# Designing a nanobody against filamin

The target is filamin from Pancrustacea.

Target sequence: MKVYDVTAIKVKNVNNGTVGKPVVFLVETSQAGPGNLEVTVNGGRVPTSAQAQGQHTYAISFTPREAQNHTVELRFNGQDVPGSPFTCKHPFEC

Starting nanobody, numbered sequentially along the chain: QVQLQESGGGLVQAGGSLRLSCAASGSISDYAPMGWYRQAPGKQREFVAISDGTQSDYAGSVKGRFTISRDNAKNTVYLQMNSLEPEDTAVYYCNVLDPGKTYWGQGTQVTVSA

The two are predicted to dock like this:
């Protein structure tokens, strides 16, 4: 039995980006226990990169290609992370 | 093909200050965030600070004592470390978050003596 706590996941917005420049945020999972992080933007229509920064920190990025809102879903072990889904509004503010 | 070169580590007494530098060579995306992580003996690597040149964020344990800054024209990030404590002793690693790829430096040792 794996014990995890999705509410212990912390999200930090590093930059807000603009059309053509990446949005980046960090996800800390150190207090959440074992699991898999999944990220999608606009239902998967916007390519998204997730890069490990250590064993418990992930850098998530995507680059907006249109001047419109982008909805970000973060899930850990299939469950929504607190605050997810959230919207990066145009002009981009997450 | 990005290479990172850290410098500025060393030995300092508690309460002292150090400034770390990390220069990236090669091509990186405009506004690619650069950051600092550290690894103390027997511990896992942990986040310290990150910046894209306009926004910055910090681990709670260093907030108020450490300041990240950055020169985008030189693709160089700095970490000003004030009020150092023995618990800050670690190898400090620089990284760059280029889309699709994270690049890491070799690290620079910081040792804070009581």
């Amino acid at each position: 039995m794996k014990v995890y706590d999705v509410t212990a996941i912390k999200v930090k917005n590093v930059n807000n980006g603009t059309v053509g420049k990446p949005v980046v945020f960090l996800v800390e999972t150190s207090q959440a226990g074992p699991g898999n992080l999944e990220v999608t933007v606009n239902g998967g229509r916007v390519p998204t990169s997730a890069q490990a920064q250590g064993q418990h920190t992930y850098a998530i990025s995507f680059t907006p290609r249109e001047a419109q809102n982008h909805t970000v879903e973060l899930r850990f072990n299939g469950q929504d992370v607190p605050g997810s889904p959230f919207t990066c509004k145009h002009p981009f503010e997450c | 093909q990005v290479q990172l070169q850290e410098s500025g580590g060393g030995l300092v007494q508690a309460g002292g200050s150090l400034r770390l530098s990390c220069a990236a060579s090669g091509s990186i995306s405009d506004y690619a965030p650069m950051g600092w992580y550290r690894q103390a003996p027997g511990k896992q690597r942990e986040f310290v600070a990150i910046s894209d040149g306009t926004q910055s964020d910090y681990a709670g344990s260093v907030k108020g004592r450490f300041t990240i800054s950055r020169d985008n024209a030189k693709n160089t990030v700095y970490l000003q470390m004030n009020s150092l404590e023995p618990e800050d002793t670690a190898v400090y690693y620089c990284n760059v978050l280029d889309p699709g790829k994270t690049y890491w430096g070799q690290g620079t040792q910081v040792t804070v003596s009581a």

All structures here are modelled, and every effect on binding is a prediction rather than a measurement.

## Trial 1: D30L/Y31W

In the binder's CDR1, Asp30 grazes target Pro22, while Tyr31 packs against and hydrogen-bonds to target Lys21. What do you predict for target engagement with D30L/Y31W?

Result: Probably no change, so the starting nanobody remains the working design. Leu30 makes no lasting contact. Trp31 lies against target Lys21 and Pro22 and makes a backbone hydrogen bond to Asn15, suggesting that another aromatic ring can serve here.

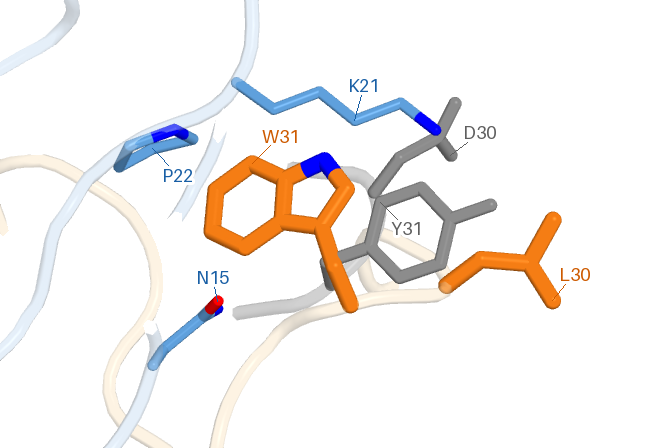
D30L/Y31W, with old side chains gray, new ones orange, and target Asn15, Lys21 and Pro22 blue. Only one of the repeated predictions is pictured each time, with dashes for its possible hydrogen bonds; the text counts only contacts that most of the models share.

## Trial 2: G100H/T102I

In CDR3, the Gly100 backbone hydrogen-bonds to target Gln51, and Thr102 to target Gln53. What's G100H/T102I likely to do to binding?

Result: Likely diminish it greatly. The variant cannot be placed reliably on the target. Isoleucine lacks threonine's hydroxyl and histidine may crowd the loop, so either could be responsible.

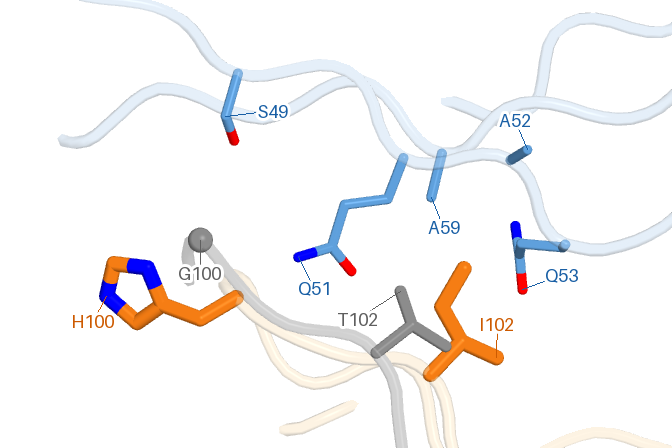
G100H/T102I beside target Ser49, Gln51 and Gln53.

## Trial 3: D30L/I50S

Binder Asp30 brushes target Pro22, and Ile50 in CDR2 rests on target Val14 and Leu26. Would D30L/I50S be a stronger or a weaker candidate for binding?

Result: Weaker, the prediction suggests, with no dependable pose. Since Leu30 is tolerated in trial 1, the likelier cause is small, polar serine leaving a hydrophobic patch uncovered.

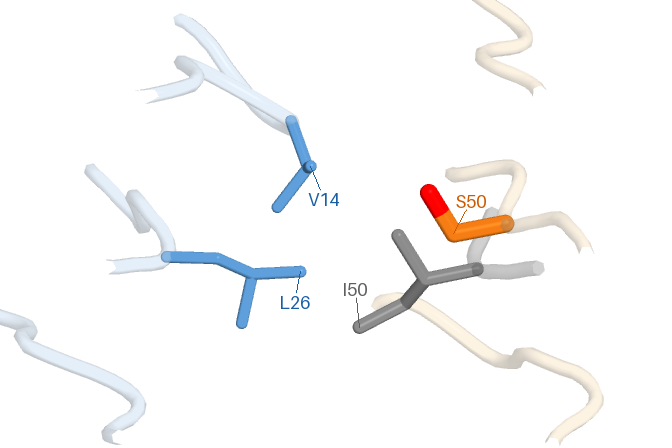
I50S beside target Val14 and Leu26.

## Trial 4: D30Y/K101R

Binder Asp30 and CDR3's Lys101 only skim target Pro22 and Gln51, respectively. What consequence do you predict for D30Y/K101R?

Result: Probably no change in engagement, and neither mutation is kept. Tyr30 finds no steady partner and Arg101 still only skims target Gln51, so both side chains appear peripheral.

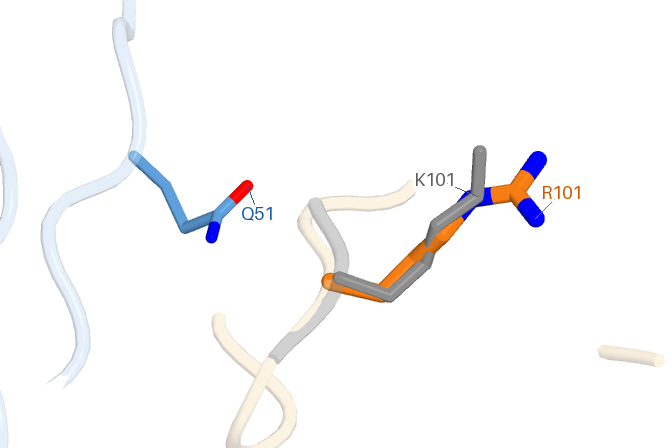
K101R near target Gln51.

## Trial 5: Y31E/T102P

Binder Tyr31 leans on and hydrogen-bonds to target Lys21, and Thr102 bonds to target Gln53. What's Y31E/T102P likely to do to binding?

Result: Likely diminish it. No convincing pose emerges. Glutamate might pair with lysine but gives up the ring, while proline removes both a hydroxyl and a backbone NH. Either change could matter.

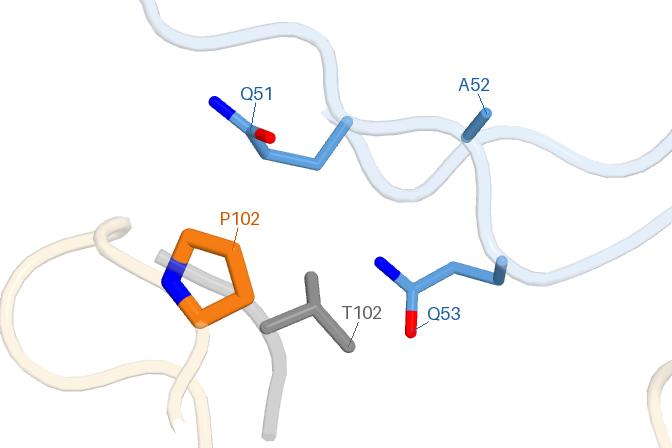
T102P beside target Gln51, Ala52 and Gln53.

## Trial 6: Y31R/L97T

Binder Tyr31 contacts target Lys21, and Leu97 in CDR3 sits against target Ala59. Would Y31R/L97T be a stronger or a weaker candidate?

Result: Weaker, by prediction, and its placement is uncertain. Arginine may be repelled by the lysine, and threonine may be too short and polar to replace leucine.

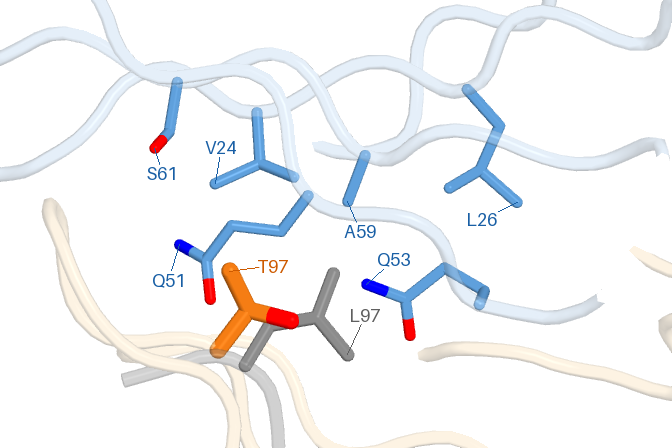
L97T among target Val24, Leu26, Gln51 and Ala59.

## Trial 7: P33F/G100S

Pro33 in CDR1 touches target Val24, and the binder's Gly100 backbone bonds to target Gln51. Can you predict how P33F/G100S affects engagement?

Result: Probably stronger engagement, and this becomes the working design. Phe33 reaches target Val14 and Asn15 as well as Val24, while Ser100 keeps the backbone bond. Binder Tyr31 gains target Pro22 and Leu97 gains target Gln51, though Asp52 leaves target Asn15. The ring plausibly covers more hydrophobic surface, but serine may also contribute.

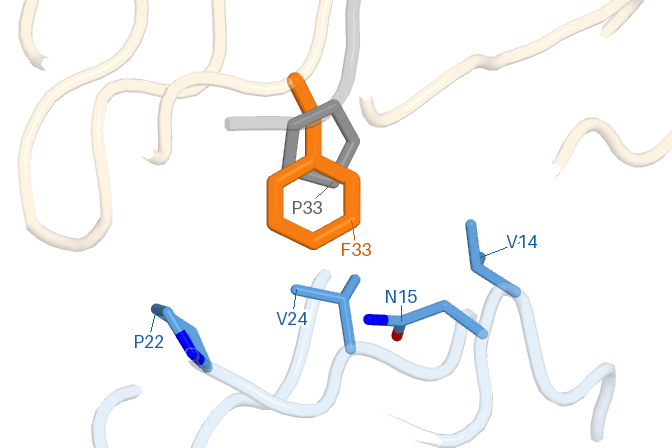
P33F beside target Val14, Asn15, Pro22 and Val24.

## Trial 8: S100G/K101N

Binder Ser100 bonds through its backbone to target Gln51, which Lys101 grazes. What's S100G/K101N likely to do to binding?

Result: Likely diminish it. Both new residues make backbone bonds to target Gln51, and Phe33 gains target Pro22, so the contacts do not explain the loss. Glycine may loosen the loop.

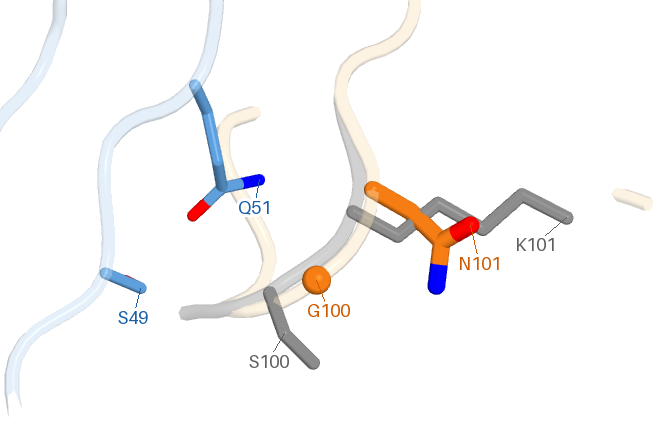
S100G/K101N near target Ser49 and Gln51.

## Trial 9: S56K/S100I

Ser56 in CDR2 has no steady target contact, while Ser100 has its backbone bond to target Gln51. Would S56K/S100I be a stronger or a weaker candidate?

Result: Weaker, as modelled. Lys56 also lacks a partner, and Ile100 loses the bond, scarcely reaching target Gln51. A branched side chain may shift the loop, although lysine's effect is not separated out.

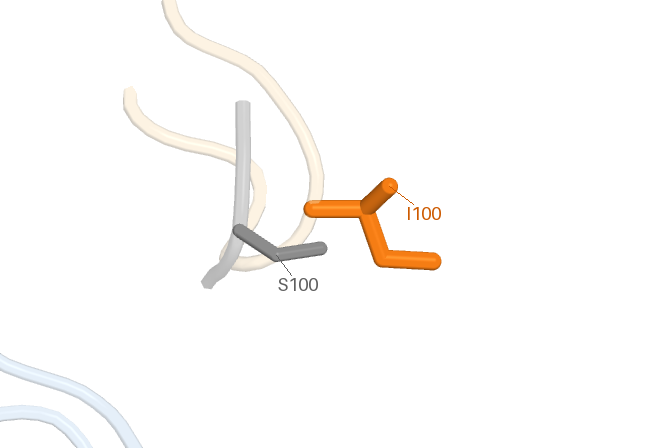
S100I, with the old binder laid onto the new pose and no target residue close enough to draw.

## Trial 10: N95R/S100A

In CDR3, Asn95 hydrogen-bonds to target Gln53, and the Ser100 backbone to target Gln51. What do you predict for engagement with N95R/S100A?

Result: Probably much weaker engagement, with no trustworthy pose. Long, charged arginine may not fit where binder Tyr37, Thr102 and Trp104 also gather around target Gln53. Losing the serine could add to the cost.

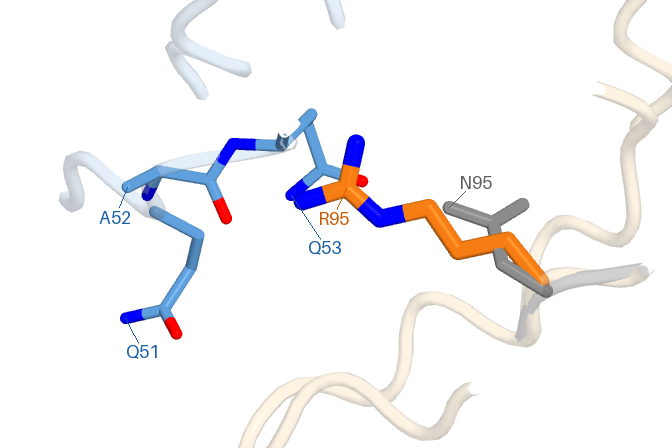
N95R laid onto the earlier design's pose, beside target Gln51, Ala52 and Gln53.

## Trial 11: D57L/Y58D

In CDR2, Asp57 packs against target Lys12 and forms a salt bridge with it, while Tyr58 bonds to it through the backbone. What's D57L/Y58D likely to do to binding?

Result: Likely enhance it, and both mutations join the working design. Leu57 nestles against target Lys12, Val14 and Leu26. Asp58 has no lasting contact, and binder Phe47 leaves target Lys12. Added hydrophobic packing may outweigh the salt bridge, since exposed charge pairs compete with water.

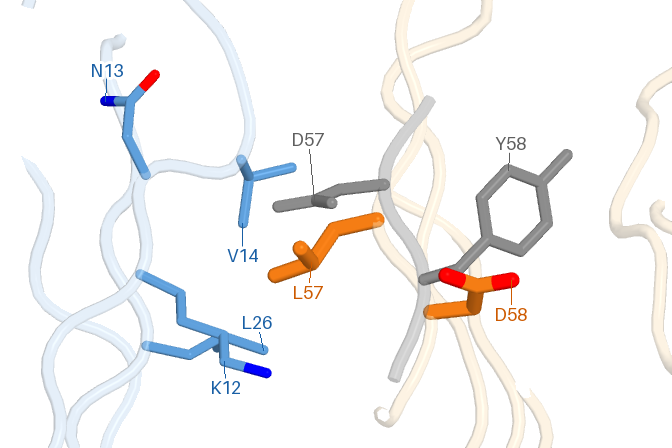
D57L/Y58D beside target Lys12, Val14 and Leu26.

## Trial 12: Y31D/S100L

Binder Tyr31 now rests on target Lys21 and Pro22, and Ser100 retains its backbone bond to target Gln51. Would Y31D/S100L be a stronger or a weaker candidate?

Result: Far weaker, the prediction indicates. Neither new residue holds a contact, and binder Tyr37 and Leu97 lose target Thr57 and Ala59, respectively. Giving up contacts in both loops may unsettle the wider interface.

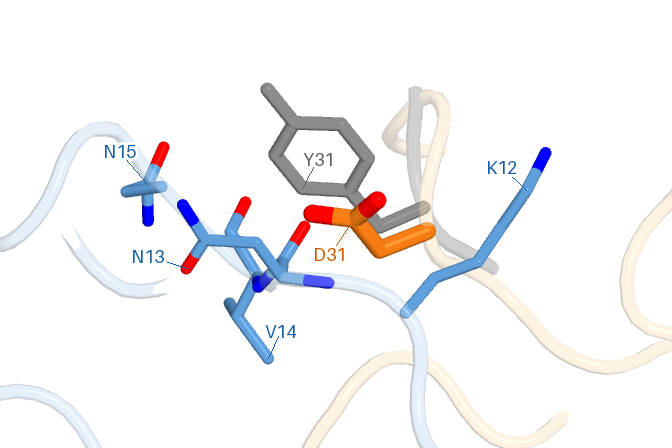
Y31D, with the old binder laid onto the new pose, near target Lys12, Asn13, Val14 and Asn15.

## Trial 13: Q55N/K101N

The binder's Gln55, in CDR2, touches target Asn15 and hydrogen-bonds to the target's Asn16 backbone. Lys101 brushes target Gln51. What consequence do you predict for Q55N/K101N?

Result: Probably no change in engagement, so the working design stands. The shorter Asn55 keeps only target Asn15. Binder Asp98, Pro99, Asn101 and Thr102 gain backbone bonds to target Gln51, while Ser100 loses its own and Leu97 leaves target Val24. Gains and losses may cancel.

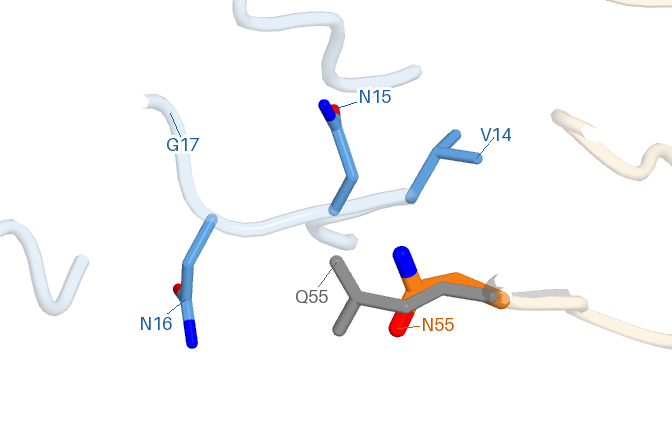
Q55N beside target Asn15 and Asn16.

## Trial 14: S100G/K101N

With Leu57 and Asp58 now in the binder, Ser100 still makes a backbone bond to target Gln51 and Lys101 skims it. What's S100G/K101N likely to do to binding here?

Result: Likely diminish it, as in trial 8. Both new residues bond to target Gln51 through their backbones, but Leu57 loses target Leu26. Because Asn101 is tolerated in trial 13, glycine's flexibility is the more plausible cause.

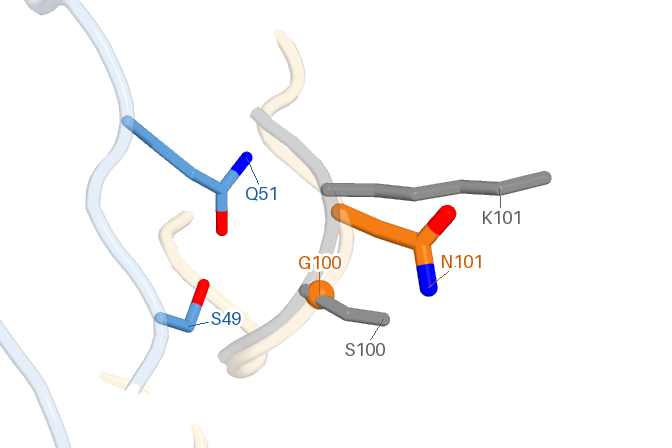
S100G/K101N beside target Ser49 and Gln51.

## Trial 15: A32P/Q55N

Ala32 in CDR1 has no steady target contact, while binder Gln55 meets target Asn15 and the Asn16 backbone. Would A32P/Q55N be a stronger or a weaker candidate?

Result: Stronger, by prediction, and both mutations are kept. Pro32 makes no lasting contact, and Asn55 touches only target Asn15. Backbone bonds from binder Asp98, Pro99 and Lys101 to target Gln51 replace that from Ser100. A similar shift brings no gain in trial 13, so proline may help by stiffening CDR1, though it is not tested alone.

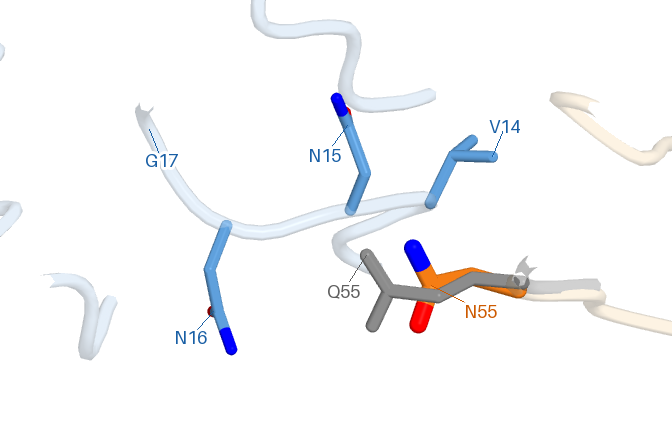
Q55N near target Val14, Asn15, Asn16 and Gly17.

## Trial 16: L57D/K101N

Binder Leu57 lies against target Lys12 and Leu26, and the Lys101 backbone bonds to target Gln51. What do you predict for engagement with L57D/K101N?

Result: Probably weaker engagement. Asn101 keeps the bond, but Asp57 touches only target Lys12, without a salt bridge. Binder Phe47 and Asp58 pick up contacts with that lysine, apparently too little to compensate. This points to leucine's hydrophobic packing as the likely benefit in trial 11.

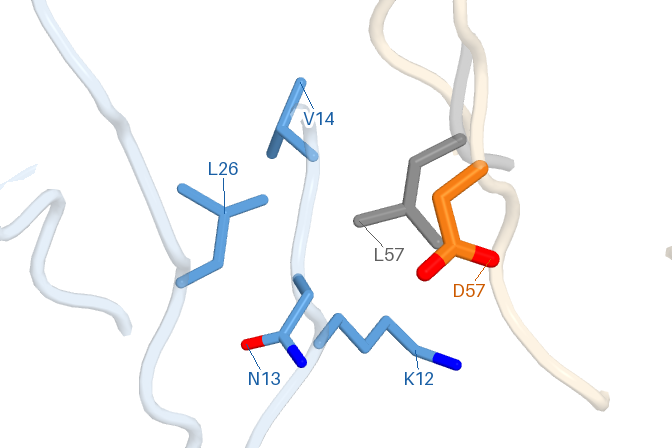
L57D beside target Lys12, Val14 and Leu26.

## The final design: A32P/P33F/Q55N/D57L/Y58D/G100S

The best design combines trials 7, 11 and 15, and is predicted to be a far better binder than the start, with a confidently modelled interface.

Final sequence: QVQLQESGGGLVQAGGSLRLSCAASGSISDYPFMGWYRQAPGKQREFVAISDGTNSLDAGSVKGRFTISRDNAKNTVYLQMNSLEPEDTAVYYCNVLDPSKTYWGQGTQVTVSA

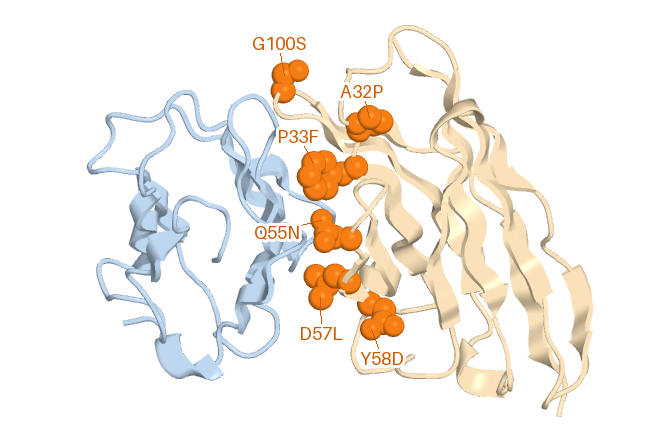
The final complex, with the target pale blue, the binder pale orange and the mutated side chains as orange spheres.

## What this target wants from a binder

The predictions favor hydrophobic cover for target Val14, Val24 and Leu26, supplied by aromatic Phe33 and Phe47 and aliphatic Ile50, Leu57 and Leu97. They also favor an aromatic ring at binder position 31, against target Lys21 and Pro22.

The polar region appears to need hydrogen-bonding partners. Target Gln53 meets the binder's compact Asn95 and Thr102, flanked by aromatic Tyr37 and Trp104, while framework Gln44 bonds to target Gln55 and His56. Target Gln51 mostly meets the CDR3 backbone, so loop shape probably matters, with serine preferred at position 100.

The predictions, all from paired mutations, argue against charge at binder position 31, small polar residues at 50 or 97, aspartate at 57, arginine at 95, bulky residues at 100, and isoleucine or proline at 102.